The nanobody covered a largely hydrophobic surface of β-strands and neighbouring loops on its target, an ectoine hydroxylase-related dioxygenase (phytanoyl-CoA dioxygenase family) from Bacteroidota. All structures and outcomes here were computed, not measured.

Target sequence: MVKEIFGEKYFVVKSIYFDKPETSNWYVAYHQDLTISVDKKLDVPDFGPWTTKQNQFAVQPPLPILENIYTIRIHLDDTDENNGALKVVPKSHSKGIYRPETIDWKVETEEICNVEKGGIMIMKPLTLHGSNRTTNGKKRRVIHIEFSDMELPEVLQWSERMY

Starting nanobody: EVQLVESGGGLVQPGRSLTLSCAASGFTVSRSLMGWYRQAPGKQRELVAAIFKSFTFYADSVKGRFTISRDNAKNSIYLQMNSLRPEDTALYYCAKYRLDKDALTVVSDDAYWGQGTQVTVSS

The two are predicted to dock like this:
């Protein structure tokens, strides 16, 4: 029997198709993904800070909610360090909220996550990650899917949950 | 042991339909990220459609013509292919991605593949 991450309780909470054109060259500094997408802005205990962008509501939830999210990325194009492959700090997802300015490079390491076309990457939101500027002008198409097994407080809903 | 057995391929005329099937054993399709891939002669393998829980994805070249589905009782996934075109000619593979909970890893081509079923669209 193959061991699987996802039991019956897991559901999709976000799906995004990134179709970055070859002209995109954004540098992304090390960070954790600390927010979830919800249906409305509401003052809920232990939820915050809030961000509102173009009718989207994002909030930092309590740590247990973040710790139970998995991200799967399916790469539709070859991805390497020259066209925006993620760089990660291995095992950083297990260290709670981890401010990038506190990284001790005598202890921590960095890995570049090269992924061939058709390959996948599994990541947790609390993994410290970033990317270098693109240098080769190649397109980068990625399917990004997030999963959770946790329900939100009754007054909030995952805005992009798929039933 | 993980096994994937594709069936339903064949020679068809343009504009016709085919249904591909993938019978799975050794794991549960309802808890798995599954996909259909195709490889035409001289080309790289490409993702055609994917399914996981309620999520589905379709490549732009097949969106609106192909439908991926899952039958949990039969532990199978399907690809309904309508309005077939000569450019759909390829060897079609069912795939199951390996999702290892113990590691954050880059998993390039780390999937289980069937042997494929040939679809040929020709007048």
């Amino acid at each position: 029997m193959v061991k699987e991450i996802f039991g019956e309780k897991y559901f999709v909470v976000k799906s995004i198709y990134f179709d970055k054109p070859e002209t995109s060259n954004w540098y992304v500094a090390y960070h954790q993904d600390l927010t979830i997408s919800v249906d409305k802005k509401l003052d809920v205990p232990d939820f915050g800070p809030w961000t509102t962008k173009q009718n989207q509501f994002a909030v930092q939830p309590p740590l247990p909610i973040l710790e139970n999210i998995y991200t799967i990325r399916i790469h539709l194009d070859d991805t390497d360090e020259n066209n925006g492959a993620l760089k990660v700090v291995p095992k950083s997802h297990s260290k709670g909220i981890y401010r990038p300015e506190t990284i001790d490079w005598k202890v921590e390491t960095e890995e570049i996550c090269n992924v061939e076309k058709g390959g996948i990457m599994i990541m947790k939101p609390l993994t410290l990650h970033g990317s270098n500027r693109t240098t080769n002008g190649k397109k980068r198409r990625v399917i990004h899917i997030e999963f959770s097994d946790m329900e939100l407080p009754e007054v909030l809903q995952w805005s992009e949950r798929m039933y | 042991e993980v096994q994937l057995v594709e069936s339903g391929g064949g020679l068809v005329q343009p504009g016709r339909s085919l249904t591909l099937s993938c019978a799975a054993s050794g794991f549960t399709v309802s808890r798995s990220l599954m996909g259909w891939y195709r490889q035409a002669p001289g080309k790289q393998r490409e993702l055609v459609a994917a399914i996981f829980k309620s999520f589905t994805f379709y490549a732009d070249s097949v969106k609106g013509r192909f439908t991926i589905s899952r039958d949990n009782a039969k532990n199978s996934i399907y690809l309904q292919m309508n309005s077939l075109r000569p450019e759909d000619t390829a060897l079609y593979y069912c795939a199951k991605y390996r999702l290892d909970k113990d590691a954050l890893t880059v998993v390039s081509d780390d999937a289980y593949w069937g042997q494929g079923t040939q679809v040929t669209v020709s007048s």

Each mutant was made from the incumbent, the best design so far, and its edits were carried forward only if predicted binding improved. Edited residues belong to the binder, and the residues they touch to the target.

## Mutant 1

Phe57→Val, Tyr97→Asn and Asp109→Thr replaced a ring against Leu76 and Ile143, another against Ile120, and an aspartate grazing Gly119. The predicted binding outlook was strongly negative. No reliable binding arrangement emerged, possibly because two hydrophobic patches lost their aromatic cover.

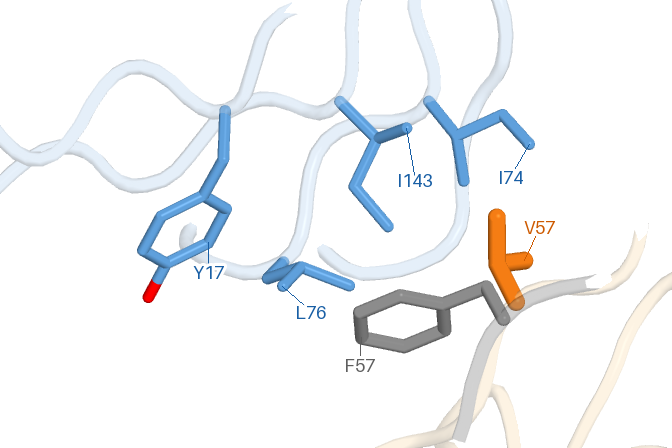
Phe57→Val, with the old side chain gray, the new one orange, and target Tyr17, Leu76 and Ile143 blue. The close-ups each come from a single predicted structure, whose polar contacts are dashed; only those that persist from model to model count as bonds in the text.

## Mutant 2

Leu99→Val, Thr105→Arg and Ala111→His altered CDR3. Leucine had touched Ile5, Phe6 and Ile122, while the other two contributed little contact. Following these edits, the complex showed greatly improved predicted binding, and this mutant became the incumbent.

Val99 added Ile72 to leucine's partners. Arg105 formed a salt bridge with Glu111, lay against Val88 and Cys113, and bonded backbone to backbone with Ile122. His111 hydrogen-bonded to the Gly118 backbone and met Gly119 and Ile120. Engaging two nearly idle positions probably helped, although no edit was tested alone.

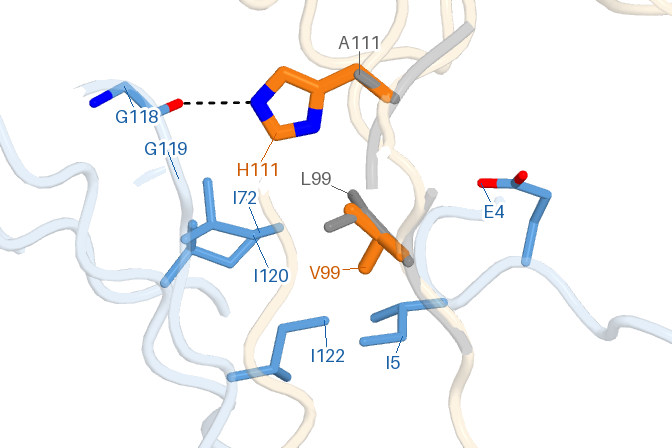
Leu99→Val and Ala111→His, with target Ile5, Ile72, Gly118 and Ile120.

## Mutant 3

Phe52→Val removed a ring touching Phe6, Tyr10, Val12 and Phe147. Arg98→Val replaced a marginal contact, and Val107→Pro a residue against Val115 and Met121. The computed change in binding was an increase, making this the incumbent.

Val52 kept only Phe147, Val98 reached Val2, and Pro107 merely brushed Gly119. These sparser contacts do not explain the gain, though proline may have favorably stiffened CDR3.

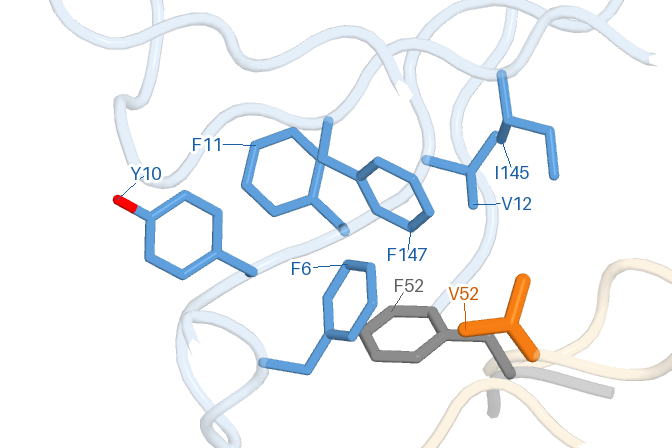
Phe52→Val, with target Phe6, Tyr10, Val12 and Phe147.

## Mutant 4

Arg31→Phe, Asp100→Tyr and His111→Ile changed the partners of Glu8, Val2 and Gly118, respectively. Predicted affinity was far lower than the incumbent's. Both new rings found packing, but the Glu8 salt bridge and histidine's hydrogen bond vanished, suggesting that bulk could not replace these polar contacts.

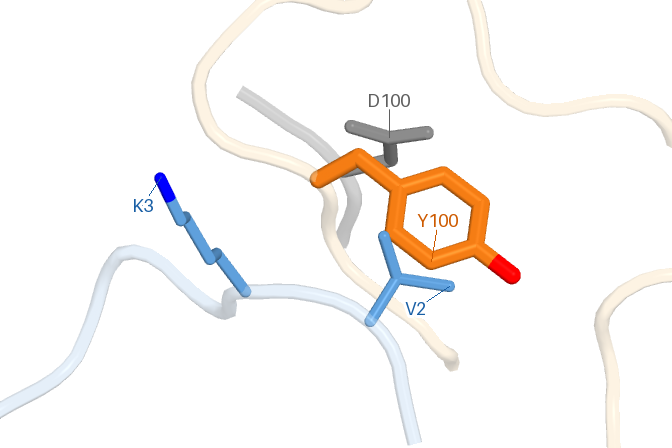
Asp100→Tyr, with target Val2 and Lys3.

## Mutant 5

The edits were Leu33→Phe, Leu104→Val and Arg105→Gln. Leu33 had touched Ile74, and Leu104 Cys113 and Met121. Arg105 by now paired with Glu111, bonded to the Asn114 backbone and lay across Cys113 and Val115. The modelled outlook was strongly unfavorable.

Phe33 added Ile72 and Ile145, but Val104 kept only its backbone bond to Ile122, and Gln105 lost Glu111 and Cys113. Thinner packing around Cys113 was a plausible cause.

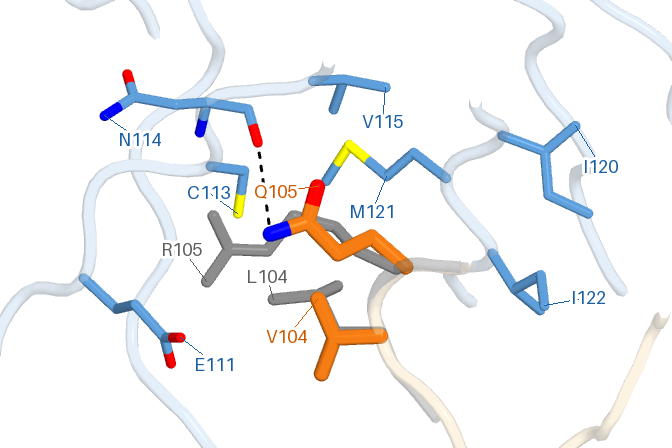
Arg105→Gln and Leu104→Val, with target Glu111, Cys113 and Met121.

## Mutant 6

Val98→Tyr, Ala103→Leu and Arg105→Ile replaced a contact with Val2, a glancing one with Ile122, and the bridge to Glu111. After these edits, predicted binding was about unchanged, and the incumbent stayed. Tyr98 and Leu103 hardly engaged the target, while Ile105 still covered Cys113 and Val115. That packing may therefore have mattered more than the charge.

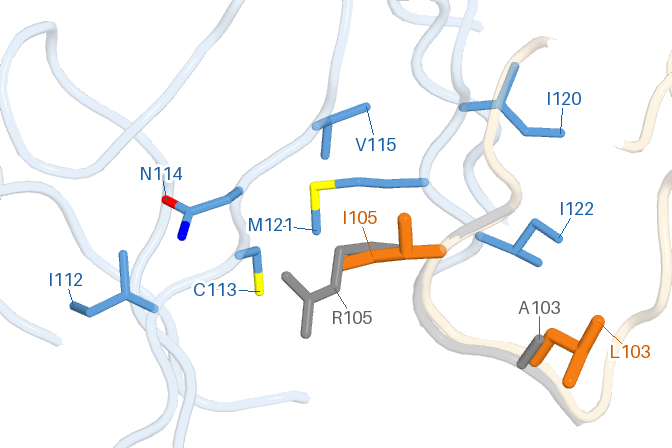
Arg105→Ile and Ala103→Leu, with target Cys113, Val115 and Ile122.

## Mutant 7

Ala103→Val, Arg105→Tyr and Val106→Met changed residues that grazed Ile122, bridged to Glu111 and paired with the Ile120 backbone, respectively. The predicted effect on binding was a decrease. Val103 remained peripheral, Tyr105 traded arginine's contacts for a backbone bond to Ile122, and Met106 lost the pairing. The loop probably fitted the target strand less well.

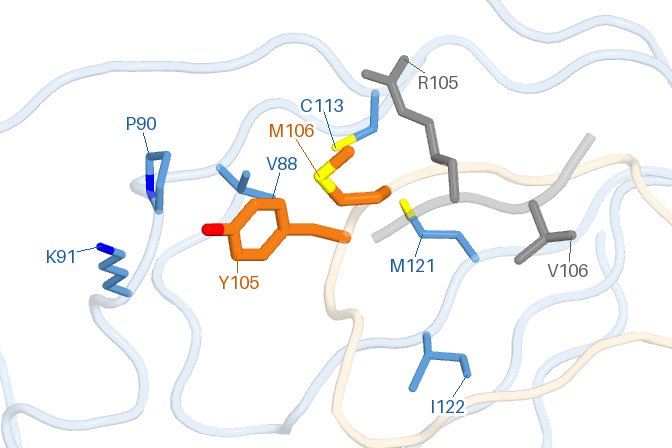
Arg105→Tyr and Val106→Met, with the old binder overlaid on the new pose, near target Val88, Cys113 and Ile122.

## Mutant 8

Lys53→Met replaced a residue bonded to the Gly7 and Tyr10 backbones. Val99→Ile changed one against Ile5, Phe6 and Ile72, and Ser108→Asn one against Gly118. Expected affinity fell below the incumbent's.

Met53 settled among aromatic residues, Ile99 added Ile122, and Asn108 made new hydrogen bonds. These gains apparently did not offset losing lysine's bonds, the Glu8 salt bridge and the Ile120 backbone pairing.

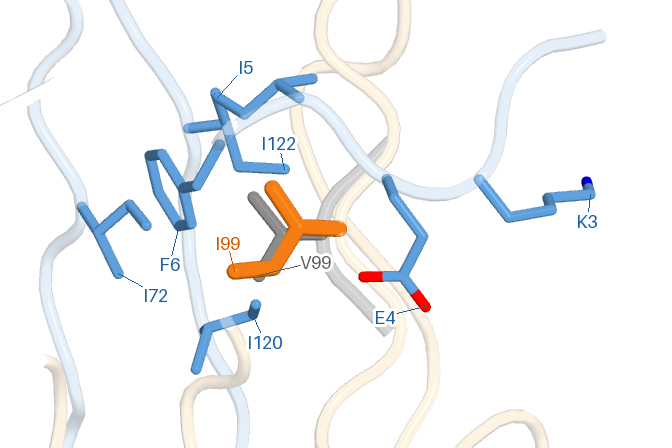
Val99→Ile, with target Ile5, Phe6, Ile72 and Ile122.

## Mutant 9

Val99→Ile, Lys101→Pro and Ser108→Leu altered residues facing the Phe6 patch, Ile5 and Tyr70, and Gly118, respectively. The computed outlook was negative. All three kept their partners, so the contacts offer little explanation, although binder Val98 lost target Val2.

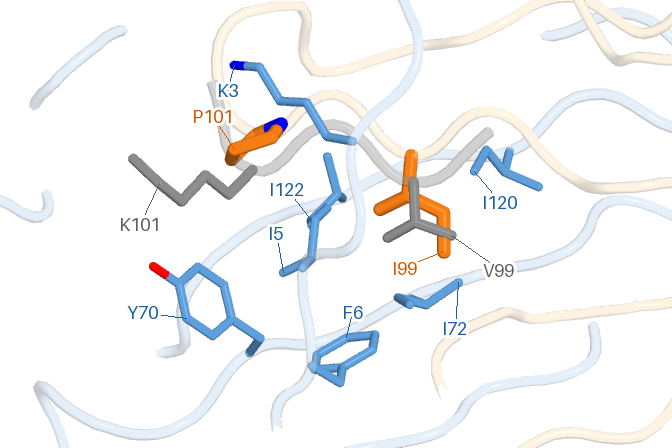
Val99→Ile and Lys101→Pro, with target Ile5, Phe6 and Tyr70.

## Mutant 10

Val52→Thr, Asp100→Leu and Arg105→Tyr replaced the partners of Phe147, Val2 and the Cys113 region. With these edits, modelled binding was severely impaired. The binder could not be placed with confidence, leaving the cause uncertain, though both mutants carrying Tyr105 had now fared poorly.

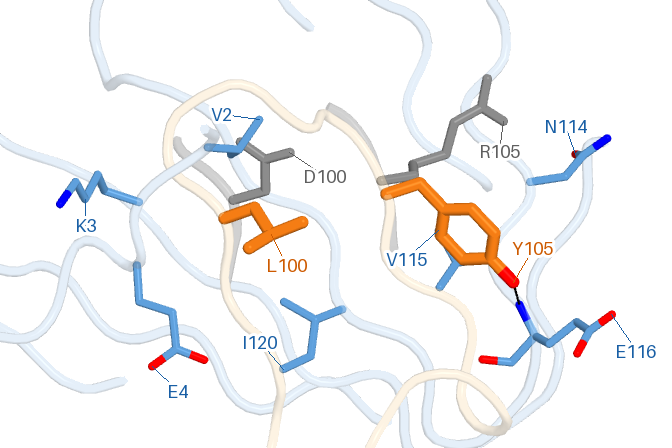
Arg105→Tyr and Asp100→Leu, with target Val2, Asn114 and Val115.

## Mutant 11

Lys53→Trp, Lys101→Ile and His111→Asp changed residues that bonded to Gly7 and Tyr10, touched Ile5 and Tyr70, and bonded to Gly118, respectively. The predicted change was a large decrease in binding. No dependable pose resulted, perhaps because two separate polar anchors were disturbed together.

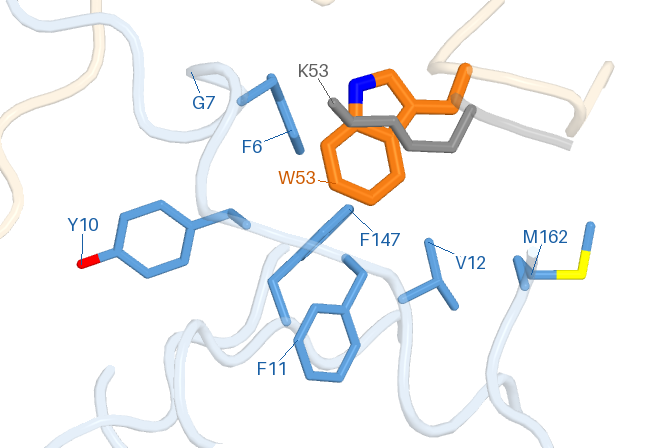
Lys53→Trp, with target Gly7, Tyr10 and Phe147.

## Mutant 12

Ser54→Thr, Phe57→Asn and Val99→Leu replaced a serine bonded to Tyr163, a ring spanning Tyr17, Leu76 and Ile143, and the valine beside Phe6. Computed affinity was lower than the incumbent's.

Leu99 added a backbone bond to Ile5, but Thr54 lost the backbone pairing with Tyr163, and Asn57 reached only Ile143. A looser grip by CDR2 was the likely cost.

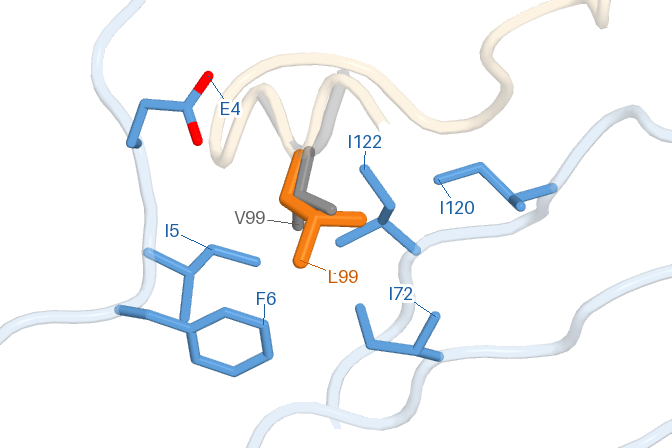
Val99→Leu, with target Ile5, Phe6 and Ile72.

## Mutant 13

Phe55→Thr, Phe57→His and Arg105→Glu replaced both rings on the surface around Ile143 and reversed the charge facing Glu111. The predicted outlook was unfavorable. Thr55 and His57 hydrogen-bonded to Ser15, while Glu105 kept only Val115. The new bonds seemingly could not repay the lost packing, and Glu111 may have repelled the glutamate.

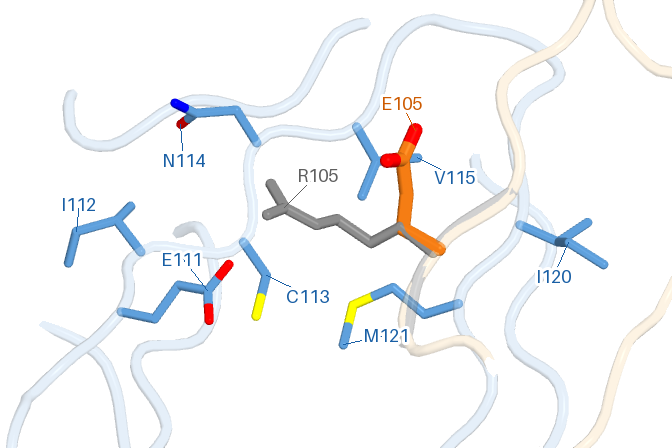
Arg105→Glu, with target Glu111, Cys113 and Val115.

## Mutant 14

Lys53→Gln and Ser54→Arg changed residues bonded to Gly7, Tyr10 and Tyr163, while Tyr97→Arg removed a ring against Ile74 and Ile120. Following these edits, the complex showed much weaker predicted binding.

Gln53 moved to Val12, Arg54 formed a salt bridge with Glu160, and Arg97 bonded to Gly118 but left Ile74. Binder Val52 also lost target Phe147, suggesting that polar gains came at the expense of hydrophobic fit.

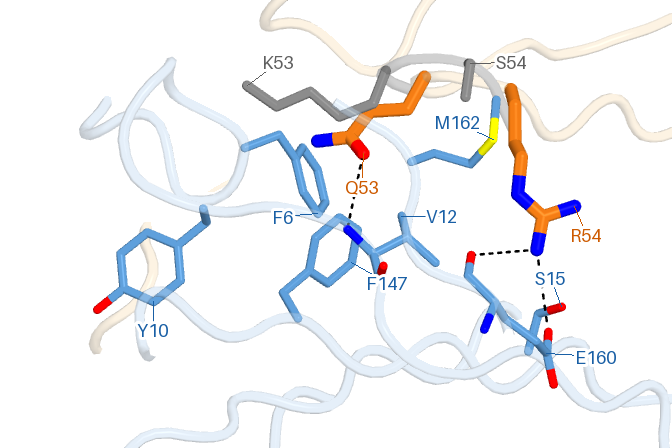
Lys53→Gln and Ser54→Arg, with target Tyr10, Val12 and Glu160.

## Mutant 15

Arg105→Thr, Ser108→Ala and His111→Arg altered the residue across Cys113 and Val115 and two beside Gly118. The modelled change in binding was a decrease. Ala108 and Arg111 still met Gly118, but Arg111 lacked histidine's contact with Ile120. Thr105 touched only Met121, probably lacking the reach to replace arginine.

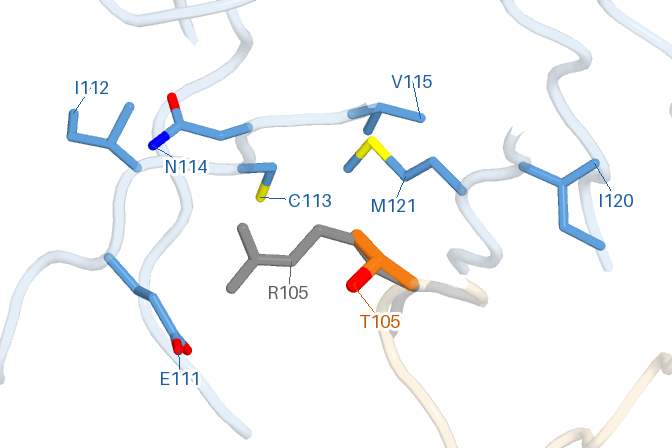
Arg105→Thr, with target Cys113, Val115 and Met121.

## Mutant 16

Val52→Ile, Tyr97→Glu and Val99→Leu changed residues against Phe147, Ile74 and Ile120, and the Phe6 patch, respectively. Relative to the incumbent, predicted affinity was lower. Ile52 added Phe6 and Leu99 added Ile120, but Glu97 lost Ile74. Placing a charge on this nonpolar surface may have outweighed the extra packing.

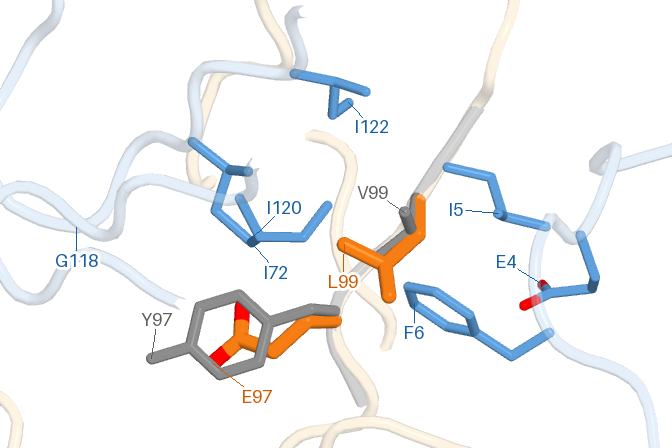
Val99→Leu and Tyr97→Glu, with target Phe6, Ile72 and Ile120.

## What the predictions favor

Mutant 3 was the best design overall, with far better predicted binding than the start. It carried Phe52→Val, Arg98→Val, Leu99→Val, Thr105→Arg, Val107→Pro and Ala111→His.

Final nanobody: EVQLVESGGGLVQPGRSLTLSCAASGFTVSRSLMGWYRQAPGKQRELVAAIVKSFTFYADSVKGRFTISRDNAKNSIYLQMNSLRPEDTALYYCAKYVVDKDALRVPSDDHYWGQGTQVTVSS

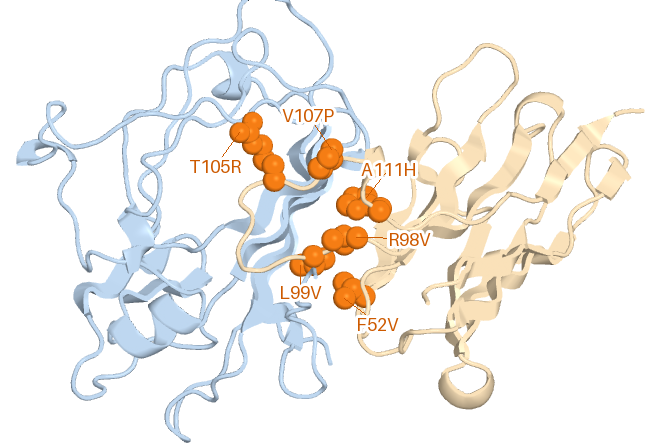
The final complex, with the target pale blue, the binder pale orange, and side chains differing from the start as orange spheres.

Because edits came in groups, preferences at single positions remain inferences. The predictions favored aromatic binder residues at 55, 57 and 97 over the target's hydrophobic strands, compact valines at 52 and 99, and leucine at 104. Around this core, they favored Lys53, Ser54 and His111 bonding to the target backbone, with binder residues 104 and 106 pairing along a target strand. Position 105 suited arginine, or apparently isoleucine, covering target Cys113 and Val115.

The predictions argued against exchanging the core rings for polar side chains, giving up backbone hydrogen bonds for bulk, or placing tyrosine or glutamate at 105. Additional contacts alone did not ensure better predicted binding.